# Fitting a minibinder to a greasy, acid-rimmed surface of RimM

This site on RimM, a ribosome maturation factor from Lacticaseibacillus paracasei, poses a mixed chemical problem. Leucines, valines and prolines offer nonpolar surface, but beside them lie carboxylates and loop backbone that are costly to take out of water. A binder must cover the first without leaving the second short of partners. Ours has 74 residues.

Target sequence: MPDYYDIGTIVNTHGIRGEVRVLVTTDFPADRFKVGNTVYVATSPKTALTIQSVREHKGLTLLTFKDYTDINQVLPFKGKKLQVTETALQPLDEGSYYYKDIIGLTVIDEQGQTLGKVNEILSPGPNDVWVIPRSGKSDILLPFLKSVVQSIDLDQKVAHVIVPEGLIDDAD

Starting binder: MTVLEKSDMFIDKALEMAGLKLKDVMYRLYEQEYEEKNVLAMFLEIYDAKTKKEKAFFFGIYEKGRLRAFQVNR

Predicted structure:
């Protein structure tokens, strides 16, 4: 009765603990590969699986499935299509700030100390990471979270932050 | 170490720090290499396997052979 839609192909296993490598064929992978979602392997009959973990590496999506913790349980899935039913859509919000507005901001901590300027932004997901270089020291890698970045003043080009304890790794 | 091995180390450390067992959770790992500086930046979302509610959120940095993990609020 339900229509099934291909979202990828299980191309290989990874390790011995039931992780599989998936070549994604959907236009909306973030919506399809969400932990807790039910997906189907195109076995005969189809095998319903609950996604337990998701990560991406070198253009492949790596998944584990609840209760499939051993390579022997997932080897039969190699070469099979991975499918969903048509109801797996979620809305996404757009970001509030442009890249160009964040690069060059002076970052000030809760004691009023200038930490430096944002030089680059990493976007691993779900949040960005601000890279703040320092002369003769390691870069500060500051996660762009509401608990960390308290305010951004685009007119004065300043961001006020609370630095997580231990995040700044200075030599003793 | 490979990116996947560093990420596995981060996942294990985060679960230990949160006092959670792998069988009781679902999780999603995000990562990006900053190759010019030989740094791996990571986020980990951890959910209760039964309720599907978020249990923990971690930021991780692998740099100079050391993993640093921080439980954070988003």

All structures and binding outcomes here are computer predictions, with nothing measured. Each mutant is compared with the parent, the best design so far, and its substitutions are carried forward only if it scores above that parent.

## M26->L and Q32->E

This mutant scores below the parent. In binder strand 1, L26 still touches target V35 and Q52 but loses G36, while E32 keeps the hydrogen bond to target S123's backbone. Lost packing or a new charge beside nonpolar target L122 and P124 could be responsible.

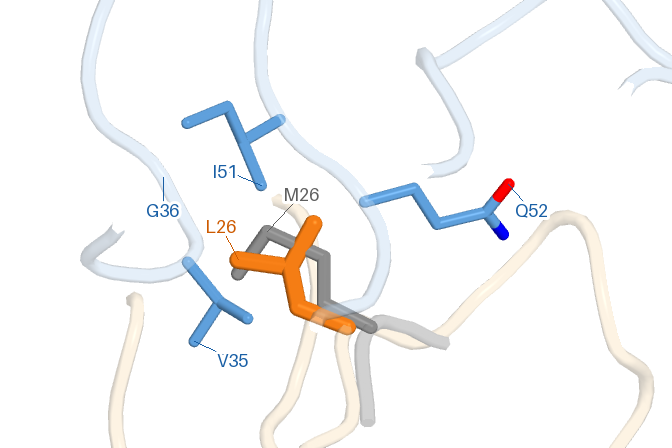
M26->L near target V35, G36 and Q52, with the old side chain gray, the new one orange and target residues blue. Here and below, any dashes link polar atoms that lie close in one sampled model; some don't hold up in repeat predictions, and the text doesn't count them.

## L4->W and Y34->L

The pair scores level with the parent. On the binder's first helix, W4 keeps leucine's contacts and adds target E56. In strand 1, L34 retains target V131 but gives up L122 and the hydrogen bond to E120. The effects may cancel, or both may be small.

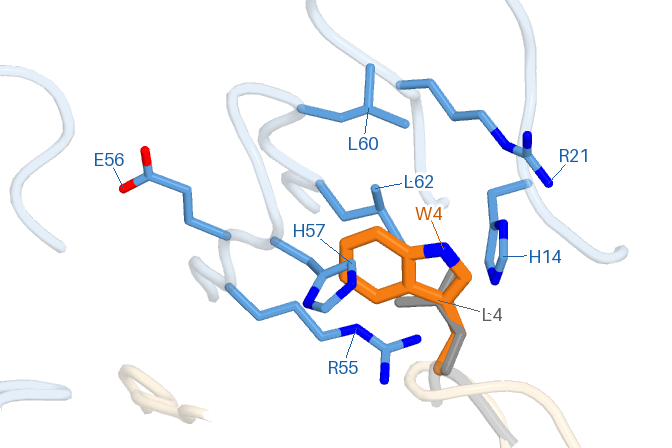
L4->W among target H14, R55, E56, H57 and L62.

## F57->M and I61->M

These strand 3 substitutions score below the parent. Binder M57 still meets target P126 and L145, and binder M61 still meets target L141. Flexible methionines may fit less snugly than a ring and a branched chain. Binder V39 and K64 also lose contacts.

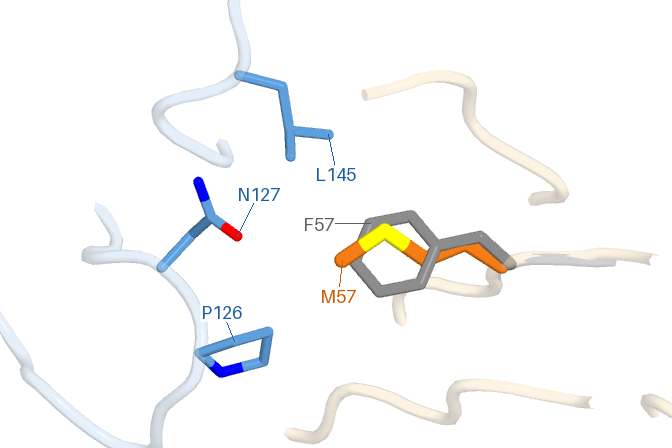
F57->M beside target P126 and L145.

## Y30->L and R68->N

This mutant scores far below the parent. Binder Y30 in strand 1 lies against target P124, G125 and P126, while binder R68 in strand 4 hydrogen-bonds to the backbone of target G166 and L167. The shorter replacements plausibly cannot reach, but the mutant has no reliable placement to inspect.

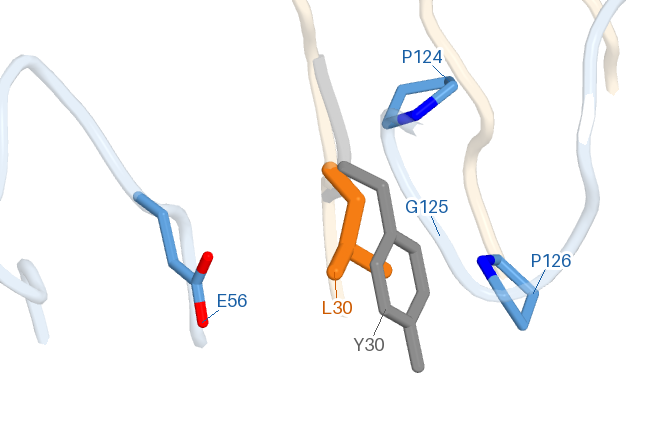
Y30->L by target P124, G125 and P126.

## V72->M

The score is essentially unchanged. In a binder loop, methionine keeps valine's contact with target L145 and extends to P164. An added contact need not improve predicted binding.

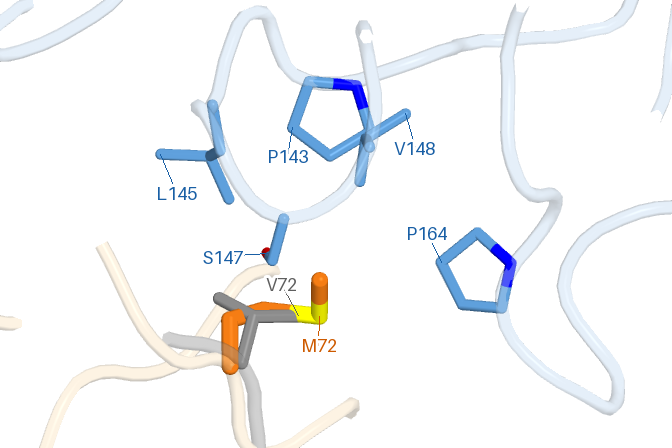
V72->M near target L145 and P164.

## V3->I and F43->I

Together these score below the parent. The binder's helical I3 touches target H57, as valine does. In strand 2, I43 keeps target P126 and N127 but loses P124, V129 and P143, suggesting that the ring's breadth matters.

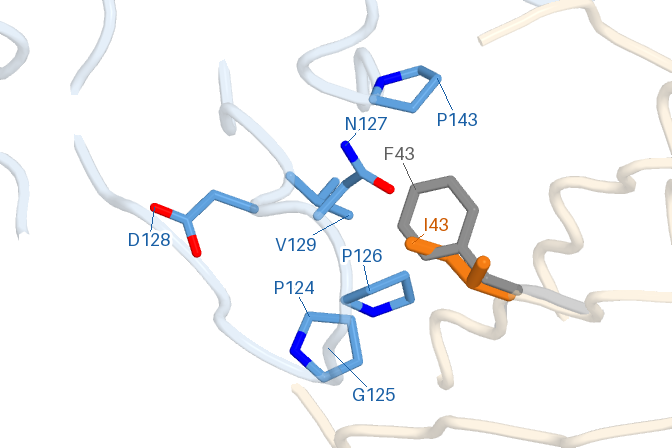
F43->I among target P124, P126, N127, V129 and P143.

## R28->V and R68->V

The mutant falls far below the parent. Binder R28 in strand 1 forms a salt bridge with target E56 and a hydrogen bond to target F33's backbone. Valine can supply neither these nor binder R68's hydrogen bonds. The modelled complex is too uncertain to show which loss matters.

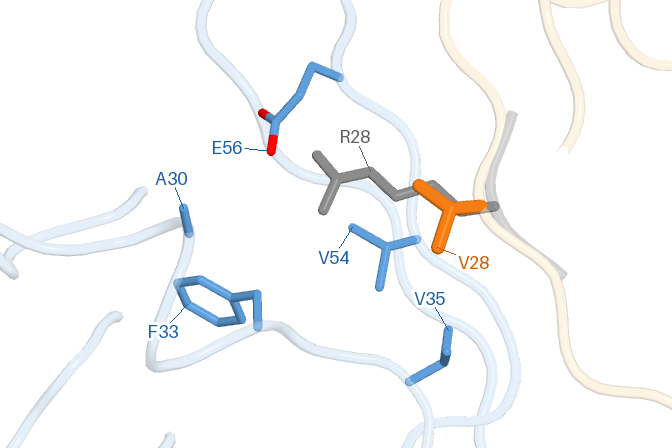
R28->V near target F33, V54 and E56.

## R68->V and N73->T

This pair also scores far below the parent. Binder V68 only grazes target G166, and T73, in a binder loop, loses the backbone hydrogen bond to target S147. Binder F59 also slips off target L141 and L167. Removing R68 is now common to several large drops, although it is never changed alone.

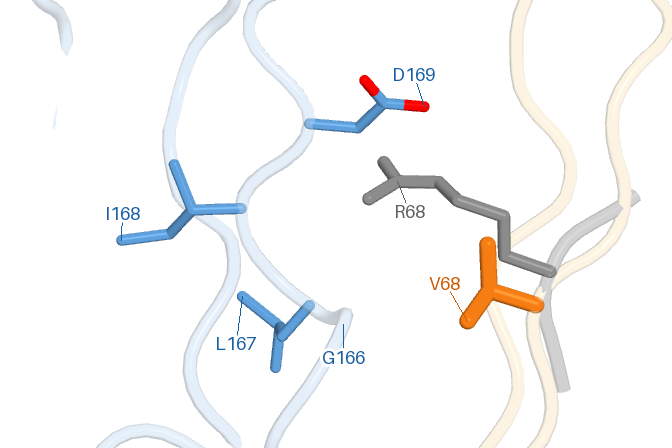
R68->V beside target G166, L167 and D169.

## M26->L and F43->W

The result is far below the parent, with no trustworthy bound arrangement. Binder F43 fits among target P124, P126, V129 and P143, where tryptophan may be too bulky. M26->L appears earlier in a milder decline, which points toward W43 without isolating it.

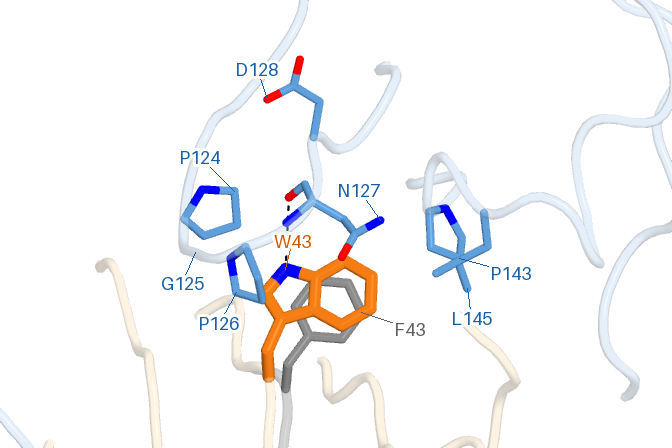
F43->W among target P124, P126, N127 and P143.

## Y27->F and F59->V

This mutant scores far below the parent and cannot be placed with confidence. Binder Y27 in strand 1 pairs with target Q52 and V54 through its backbone, which phenylalanine could also do. The likelier cost is shrinking strand 3's F59, whose ring covers target V129, L141, P143 and L167.

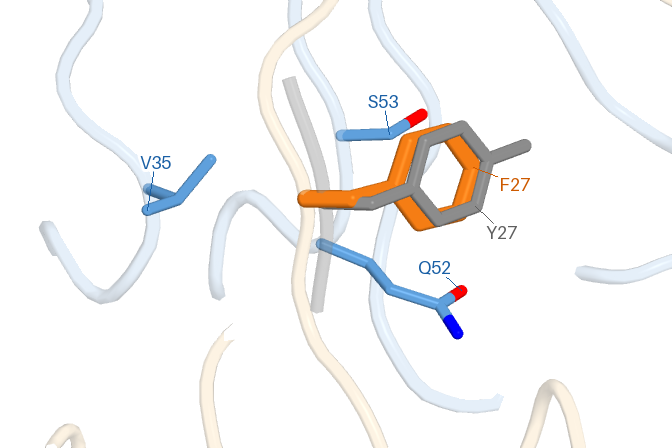
Y27->F near target Q52 and S53.

## V3->E and Y30->Q

These substitutions score below the parent. Binder E3 gains a salt bridge to target K58, and binder Q30 a hydrogen bond to target E56. However, Q30 loses target P124, and binder F43 and F57 both leave target P126. The polar gains apparently do not repay the lost ring packing.

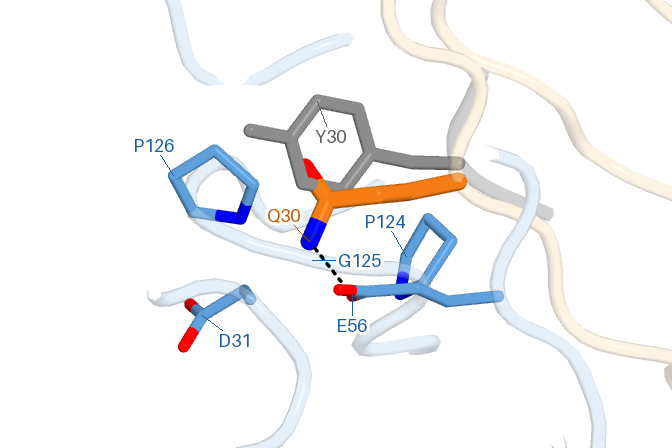
Y30->Q by target E56, P124, G125 and P126.

## E31->H and A49->R

This mutant scores above the parent and replaces it. In strand 1, binder E31 only brushes target E56, whereas H31 hydrogen-bonds to its backbone and removes a potentially repulsive charge. Binder loop position 49, previously without a steady partner, now rests against target K66 despite their like charges. The histidine's chemistry looks more favorable, but either substitution may contribute.

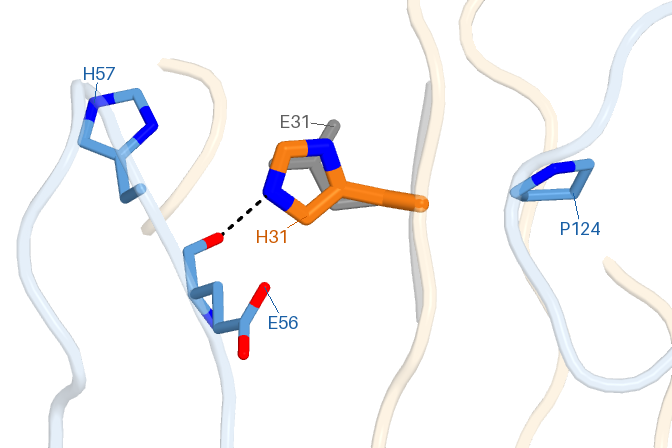
E31->H near target E56, H57 and P124.

## N73->V

Valine scores below the new parent. This binder loop position keeps its backbone hydrogen bond to target S147, so the contacts do not explain the decline.

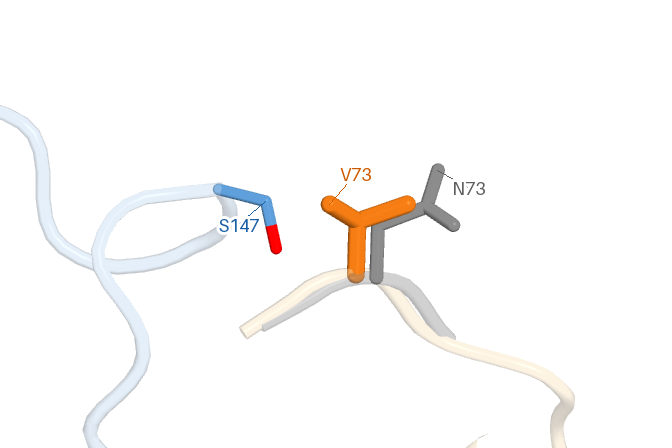
N73->V beside target S147.

## K37->R and R49->L

These loop substitutions score below the parent. Binder R37 keeps lysine's salt bridge to target D139 and adds E120, while binder L49 touches target K66 without repulsion. Both look helpful locally, but binder R68 loses its hydrogen bond to target G166, which may outweigh them.

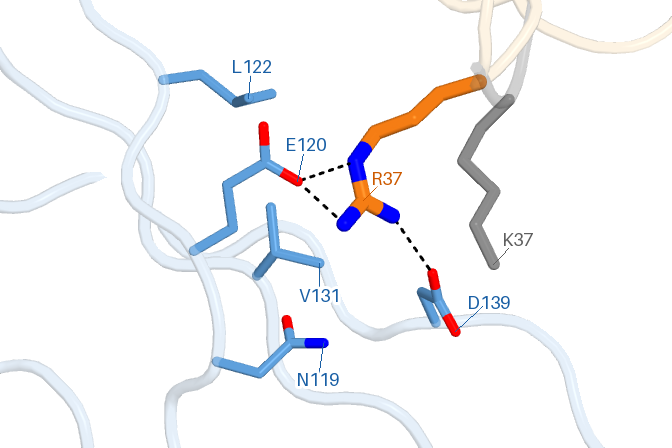
K37->R near target E120, V131 and D139.

## Y34->R and V72->M

The pair scores above the parent, and both are kept. Binder R34 preserves tyrosine's packing against target L122 and V131 and forms salt bridges with target E120 and D139, taking over the latter from binder K37. Binder M72 again reaches target P164. Since V72->M alone is neutral in the earlier parent, arginine probably drives the gain, its nonpolar stem and charged tip suiting this acidic edge.

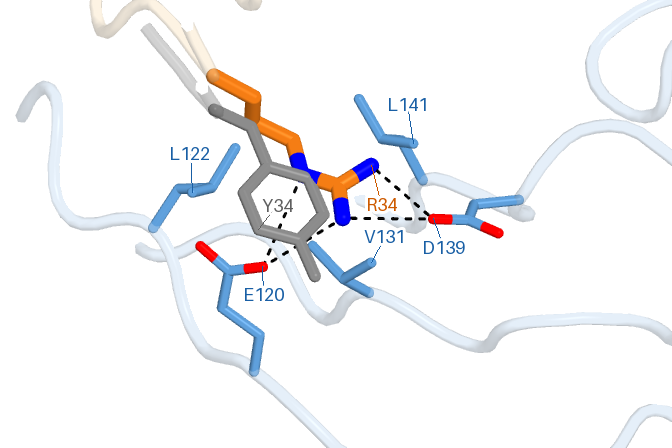
Y34->R among target E120, L122, V131 and D139.

## A41->V and F43->T

This strand 2 mutant scores below the parent. Binder V41, like alanine, makes only glancing contact, while T43 retains just target P126 from the ring's broad footprint. The larger neighbor seems unable to make up for the missing phenylalanine.

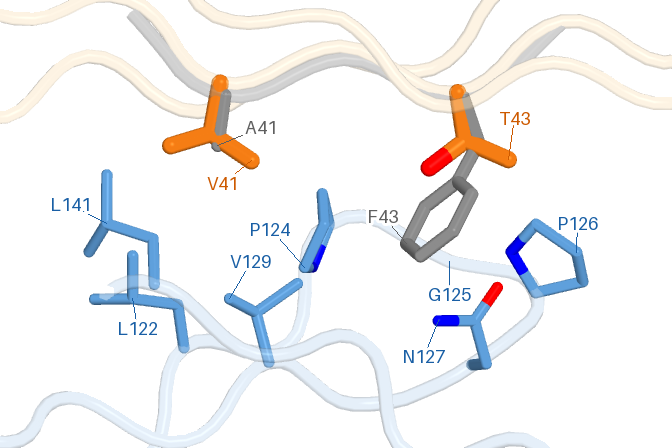
F43->T and A41->V near target L122, P124, P126, V129 and L141.

## R28->L

Leucine scores above the parent and is kept. Binder position 28 gives up its salt bridge to target E56 and its contact with V54, and finds no stable replacement, so the contacts leave the gain unexplained. Arginine is evidently dispensable here, which further implicates R68->V in the drop seen with R28->V.

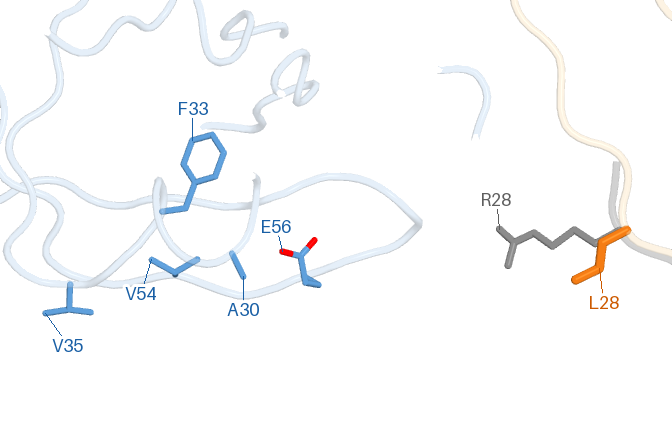
R28->L near target F33, V54 and E56.

## The final design

The best design carries R28->L, E31->H, Y34->R, A49->R and V72->M. It scores far above the start, and its interface is confidently predicted.

Final binder: MTVLEKSDMFIDKALEMAGLKLKDVMYLLYHQEREEKNVLAMFLEIYDRKTKKEKAFFFGIYEKGRLRAFQMNR

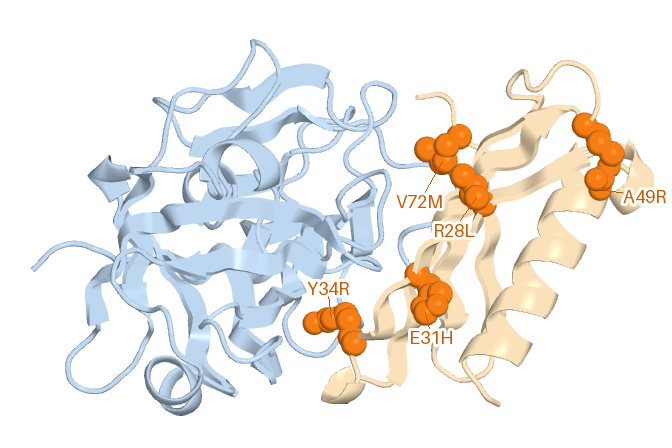
The final complex, with the target pale blue, the binder pale orange and side chains that differ from the start as orange spheres.

## What this target wants

The predictions favor an aromatic sheet face, with binder Y30, F43, F57 and F59 covering the target's P124 to P126 loop and the nonpolar patch around V129, L141, P143 and L145. Binder I61, F70 and M72 extend that cover. Phenylalanine appears best sized at position 43, though every alternative is tested alongside another substitution.

At the rim, they favor long, positive side chains: binder R34 between target E120 and D139, binder R66 at target D169, and binder R68 against the backbone of target G166 and L167. Binder Q32, K64 and N73 add hydrogen bonds to target S123, S138 and S147, respectively. Away from this core, leucine is preferred to arginine at binder position 28.

The predictions argue against replacing the central rings, shortening R68, or adding salt bridges at the expense of existing packing and hydrogen bonds to the target's backbone.